Minibinder mutations against bacteriocin from Streptococcus equi

Target, Streptococcus equi bacteriocin: MNERDLVQLIEQTLKDEEVQNNVTYRNLLEESLQQLSLKKPVYLVSTRLAGHISTYLMTNHYEAPKAIIVLAQSIASAPAKHRGLISIPFWLSNIFR

Starting binder: DVEAAIAAGNYTPRQRRLMRRISGLIAEFNPLFLRQIDSGQRFQASGSRRERRRLLARAKRFHRQAMVADRRFNRVVAAYEAS

Computed backbone of the complex, before any changes:
């Protein structure tokens, strides 16, 4: 997943009314967009975002907006070996330049 | 593939070792997080008190396992950025 894809996914998730009404998830997503605007690596932002979602799901008995669940699944199921495993090594090379 | 990225660039031995560790930790975290999500969604959908208890306990186990990988990931990324 490249930067453009992650930004689009986060922005689409923020449009969801249930997400807008959940201050915790709204702030988390806005923070992630800010980190991307500061040119933080995509793999770092996406993995940290997934880690925070993992904790918030646990503390809220898995009550979460459906858009958040879709976002989390998209981040964690990003490309299979046959379709885009190259994305993970490619993201790493961006930080390692 | 992290090996392709390593082969395409000029990295120190330390940087290559850290790059491989970062890639491996992401590969460990993602399936654990997906299993946590699946168990949690099944928990939300279940009407059985006994089954909900089992699903929540399963989600907690995957969460703990995912967080071990997440904490190690953050430490290795910090080490790479300092290198």
């Amino acid at each position: 997943m490249n930067e453009r894809d992650l930004v689009q996914l986060i922005e689409q998730t923020l449009k969801d009314e249930e997400v807008q009404n959940n201050v915790t998830y709204r702030n988390l997503l806005e923070e992630s967009l800010q980190q991307l605007s500061l040119k933080k690596p995509v793999y770092l932002v996406s993995t940290r975002l997934a880690g925070h979602i993992s904790t918030y799901l646990m503390t809220n008995h898995y009550e979460a907006p459906k858009a958040i669940i879709v976002l989390a699944q998209s981040i964690a199921s990003a490309p299979a070996k046959h379709r885009g495993l190259i994305s993970i090594p490619f993201w790493l090379s961006n930080i390692f330049r | 593939d992290v090996e392709a990225a390593i082969a395409a660039g000029n990295y120190t031995p330390r940087q290559r070792r850290l790059m491989r560790r970062i890639s491996g930790l992401i590969a460990e975290f993602n399936p654990l997080f997906l299993r946590q999500i699946d168990s949690g969604q099944r928990f939300q959908a279940s009407g059985s008190r006994r089954e909900r208890r089992r699903l929540l306990a399963r989600a907690k186990r995957f969460h703990r396992q995912a967080m071990v990988a997440d904490r190690r990931f953050n430490r290795v990324v910090a080490a790479y950025e300092a290198s």

All structures and outcomes here are computed predictions of the interface, not measurements.

1. Following Y11F, N30Q, F33L and F73V, the target is predicted to be bound worse than by the starting binder, which remains the parent (the best design so far). The smaller L33 loses target I53 and A72, V73 only grazes target L44, and the binder shifts. Lost aromatic packing probably outweighs Q30's new hydrogen bond to the target backbone.

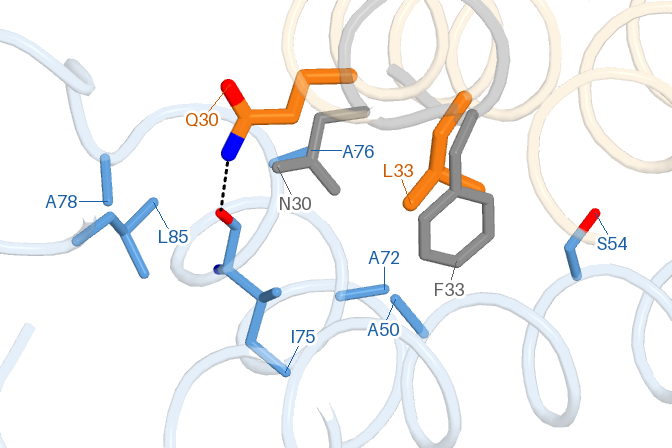
F33L and N30Q near target A50, S54, I75 and A76, with old side chains gray, new ones orange and target residues blue. Only one of the repeated predictions is pictured each time, with dashes for its possible hydrogen bonds; the text counts only contacts that most of the models share.

2. Logged I26V, N30Y, I37W and N74Y. Predicted affinity: worsened. The new aromatics add contacts, but V26 lets go of target Y43, and binder F33 loses target A50 and I53. The added bulk may disturb the seating of the binder's second helix.

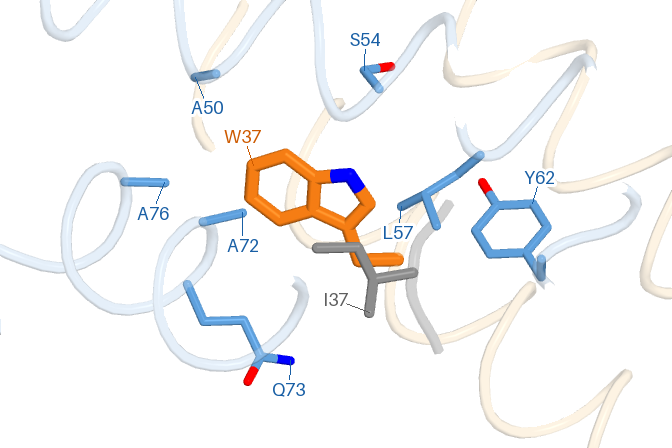
I37W beside target S54, A72, Q73 and A76.

3. Here N30E alone sharply lowers predicted binding. E30 keeps target A76 and adds P79, while binder Q44 and F73 lose target E63 and Y43, respectively. A likely cost is placing a charge against a nonpolar patch.

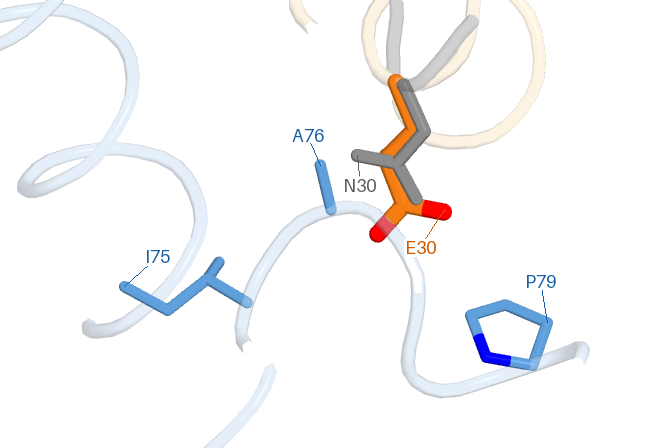
N30E with target I75, A76 and P79.

4. Once F29N, L56F, H63S and F73I are made, the modelled interaction is badly undermined. N29 leaves target A50, S63 loses the hydrogen bond to target S54, and I73 leaves target Y43, L44 and T47. The binder shifts, plausibly because these rings held it in place.

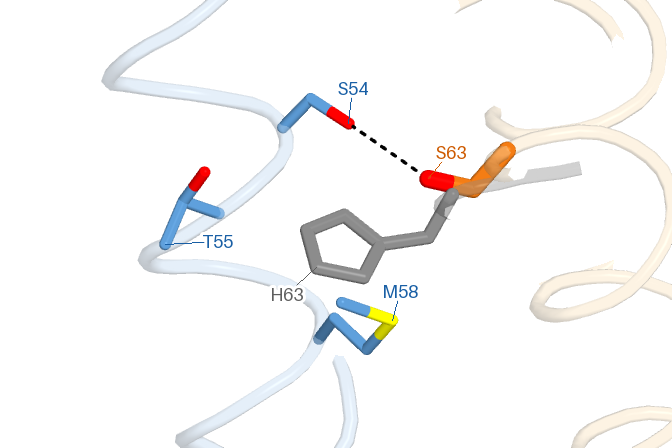
H63S facing target S54, T55 and M58.

5. When you put I22L, Q44E, L56E and F73L into the binder, predicted affinity falls steeply. L22 still rests on target Y43, but neither glutamate packs against target Y62, and E44 lacks the hydrogen bond to target H61's backbone. L73 holds only target T47. Any of these losses could contribute.

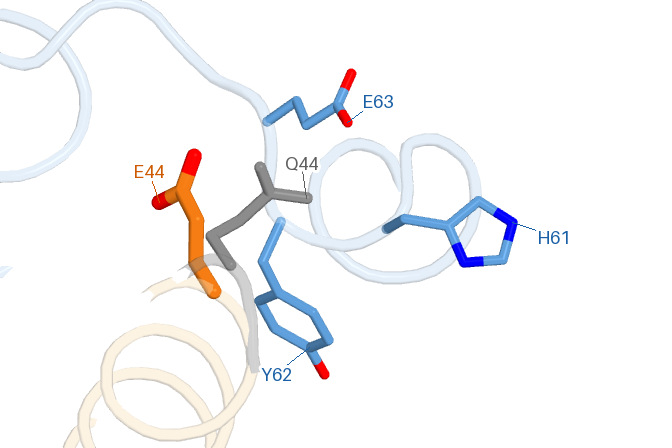
Q44E near target H61, Y62 and E63.

6. Following D1W, V2I, Q36F and V77M, binding is expected to be far worse than the parent's. No reliable complex emerges, so the new contacts are unknown. The parent's Q36, in the second helix, hydrogen-bonds to target S54 and Y62, which phenylalanine's side chain cannot do.

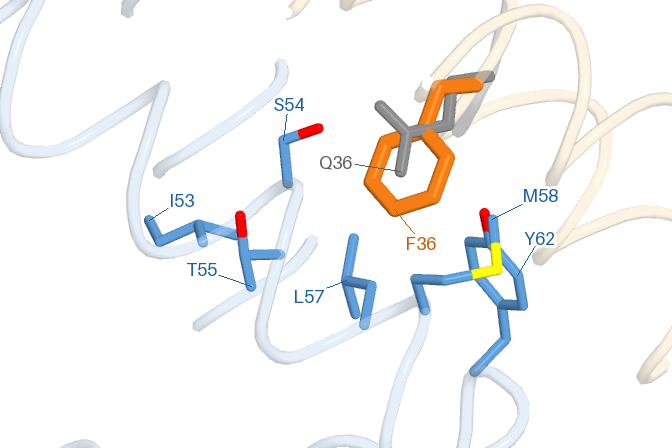
Q36F laid onto the parent's pose, near target S54 and Y62.

7. Logged F33Y, Q36K, K60F and E81K. Computed affinity: greatly worsened. The binder cannot be placed with confidence. Possible causes include a hydroxyl entering F33's largely nonpolar site at target A50, I53 and A72, and a positive charge replacing Q36's amide.

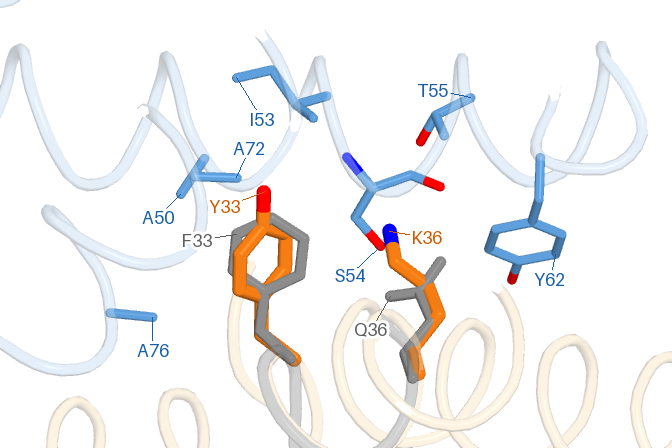
F33Y and Q36K overlaid on the parent's pose, with target A50, I53, S54 and Y62.

8. Here A5G, L34F, Q36N and F43P greatly lower predicted binding, leaving the docking uncertain. N36 may be too short to bridge target S54 and Y62. Glycine and proline can also destabilize helices, and P43 replaces a ring that lay against target H61.

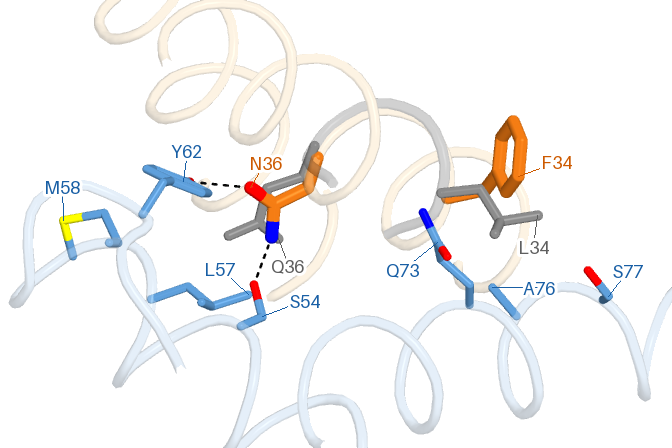
Q36N and L34F near target S54, Y62, Q73 and A76.

9. Once D70N is made, the predicted interaction is strengthened, and this design becomes the parent. D70, in the binder's third helix, only brushes target T47 and G51, whereas N70 hydrogen-bonds to T47's backbone. The amide is similar in size but uncharged and able to donate a hydrogen bond, which probably explains the gain.

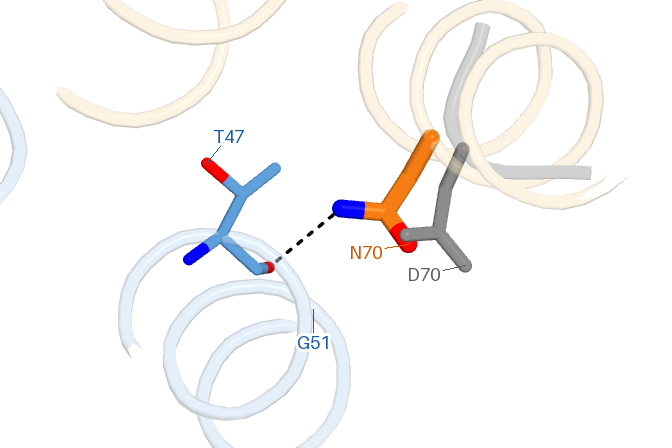
D70N beside target T47 and G51.

10. When you put S23Y, Q44Y, K60I and M67S into the binder, predicted affinity drops sharply. Y44 and I60 keep their predecessors' contacts, but S67 no longer reaches target G51, and binder F43 and L56 lose target H61 and Y62, respectively. This thinner packing may be responsible.

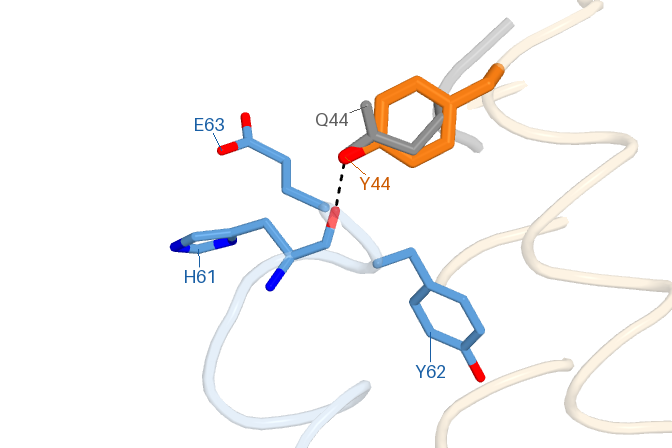
Q44Y against target H61, Y62 and E63.

11. Following D1N, I22E, F29W and N74H, the target is predicted to be bound about as well as by the parent, which stays. In a shifted pose, E22 forms a salt bridge with target R83, W29 adds target G51, and H74 trades a hydrogen bond to target R48 for packing. The new contacts bring no clear net benefit.

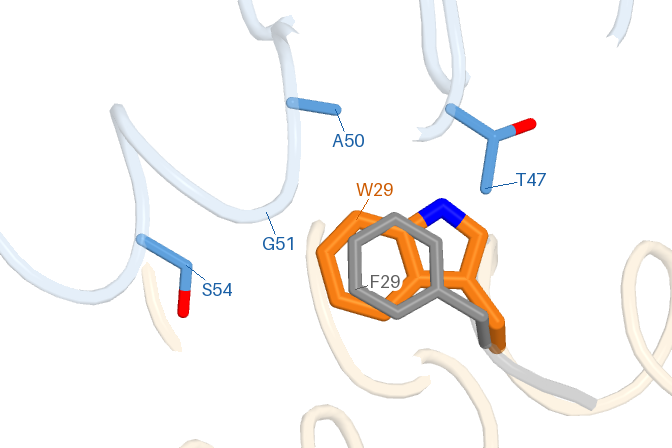
F29W near target T47, A50, G51 and S54.

12. Logged L34V, Q36W, Q44E and M67Q. Predicted affinity: much worse. With no dependable structure, the cause is uncertain. Bulky W36 is unlikely to reproduce glutamine's hydrogen bonds to target S54 and Y62, and V34 offers less surface to target Q73 and A76.

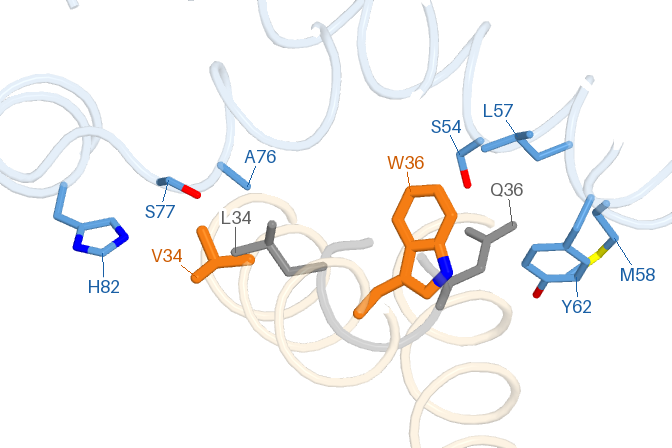
Q36W and L34V with target S54, Y62, A76 and S77.

13. Here D1Y and F73L lower computed binding substantially. Y1 merely grazes target P89, while L73 keeps target T47 but loses L44, and binder N74 loses its hydrogen bond to target R48. The missing ring is the likelier cause, consistent with rounds 1, 4 and 5, though no round isolates it.

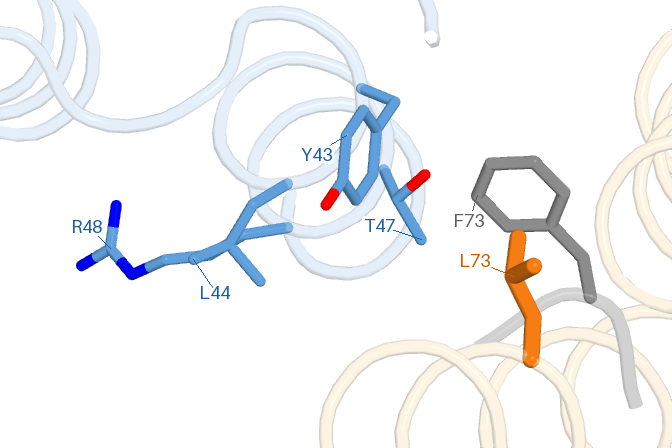
F73L facing target Y43, L44, T47 and R48.

14. Once F29W, L56I, V77Y and Y80F are made, the modelled interaction is severely weakened. I56 keeps target Y62, and W29, Y77 and F80 all gain packing, although binder F33 trades target I53 for A76. The contacts do not explain so large a decline.

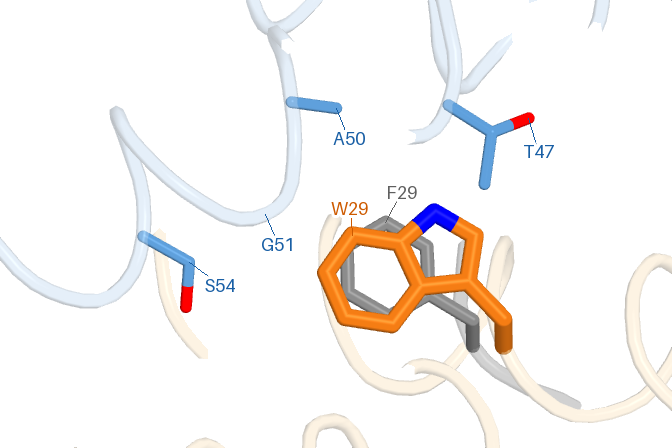
F29W beside target A50 and G51.

15. When you put Q36E, G40M, H63Y and M67R into the binder, predicted affinity roughly holds, and the parent is retained. E36 keeps hydrogen bonds to target S54 and Y62, and M40 reaches target L57, Y62 and I69. That added packing may offset Y63 losing the hydrogen bond to target S54 and R67 leaving target G51.

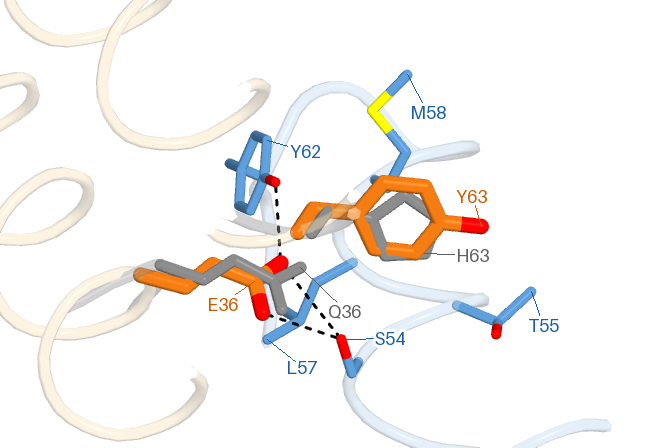
Q36E and H63Y around target S54, T55, M58 and Y62.

16. Following Y11K and Q44R, the target is expected to be bound better, and both mutations carry forward. K11, in a binder loop, moves from target S93 to F96. R44 gives up the hydrogen bond to target H61 but lies against Y62 and E63. Its positive charge may suit that glutamate, though neither mutation is tested alone.

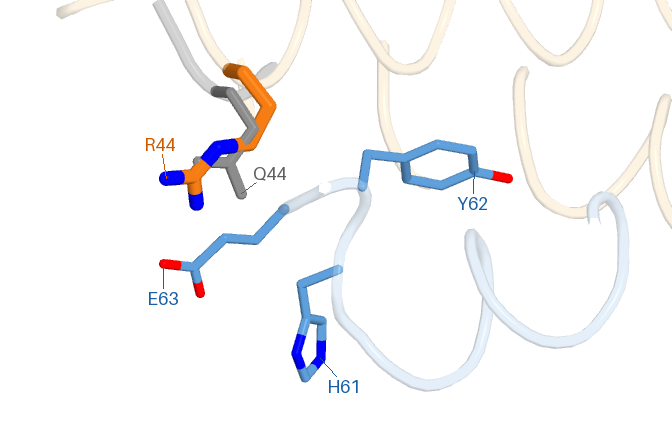
Q44R alongside target H61, Y62 and E63.

17. Logged K11Y, Q36E, V77H and Y80F. Predicted affinity: improved, giving a new parent. Where V77 made only glancing contact, H77 hydrogen-bonds to target Y43 and packs against Y43 and L44. F80 and the restored Y11 meet target F96, while E36 still bonds to target S54 and Y62. Closer contact along the third helix plausibly helps, but the contributions cannot be separated.

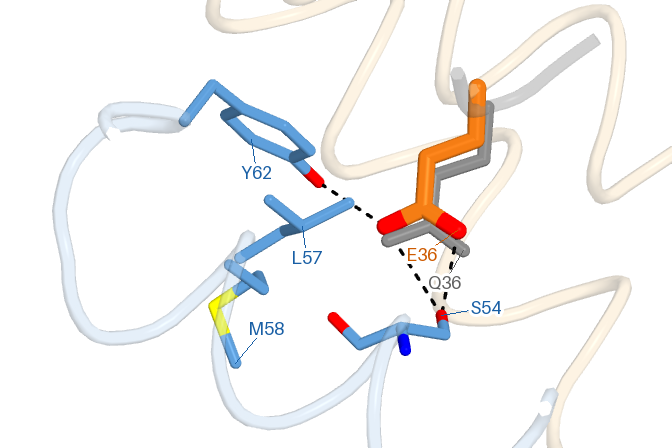
Q36E with target S54, L57, M58 and Y62.

18. Here N74G keeps predicted binding about steady and is not carried forward. G74 loses the hydrogen bond to target R48, and binder H63 loses its bond to target S54's backbone, suggesting that neither is essential in this parent.

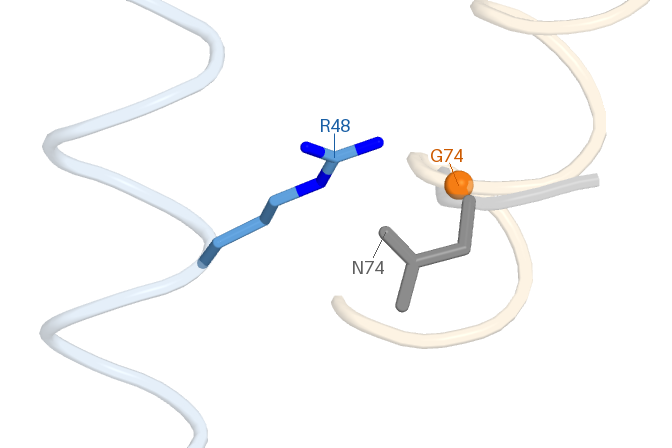
N74G near target R48.

The best design comes from round 17. It carries Q36E, Q44R, D70N, V77H and Y80F, has a confidently modelled interface, and is predicted to bind far better than the starting binder.

Final sequence: DVEAAIAAGNYTPRQRRLMRRISGLIAEFNPLFLREIDSGQRFRASGSRRERRRLLARAKRFHRQAMVANRRFNRVHAAFEAS

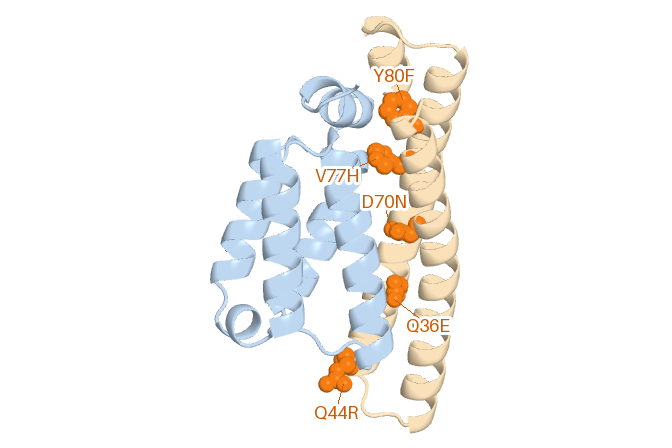
The final complex, with the target pale blue, the binder pale orange and side chains that differ from the start as orange spheres.

The predictions favor a binder whose second and third helices combine aromatic packing with well-placed hydrogen bonds. Binder F33 covers target A50, I53, S54 and A72, and binder F73 covers target Y43, L44 and T47. Every variant replacing either fares worse, though always alongside other mutations. Binder position 36 favors glutamine or glutamate, which can bridge target S54 and Y62. At position 70, asparagine bonded to target T47's backbone is the only gain traced to a single mutation.

On evidence from combined mutations, the predictions also favor binder R44 beside target E63, H77 against target Y43, and F80 against target F96. Binder position 74 appears tolerant. They disfavor glutamate at binder position 30, smaller aliphatic side chains at 73, and aromatics, lysine or asparagine at 36. Extra contacts alone do not ensure better predicted binding, especially when existing packing is disturbed.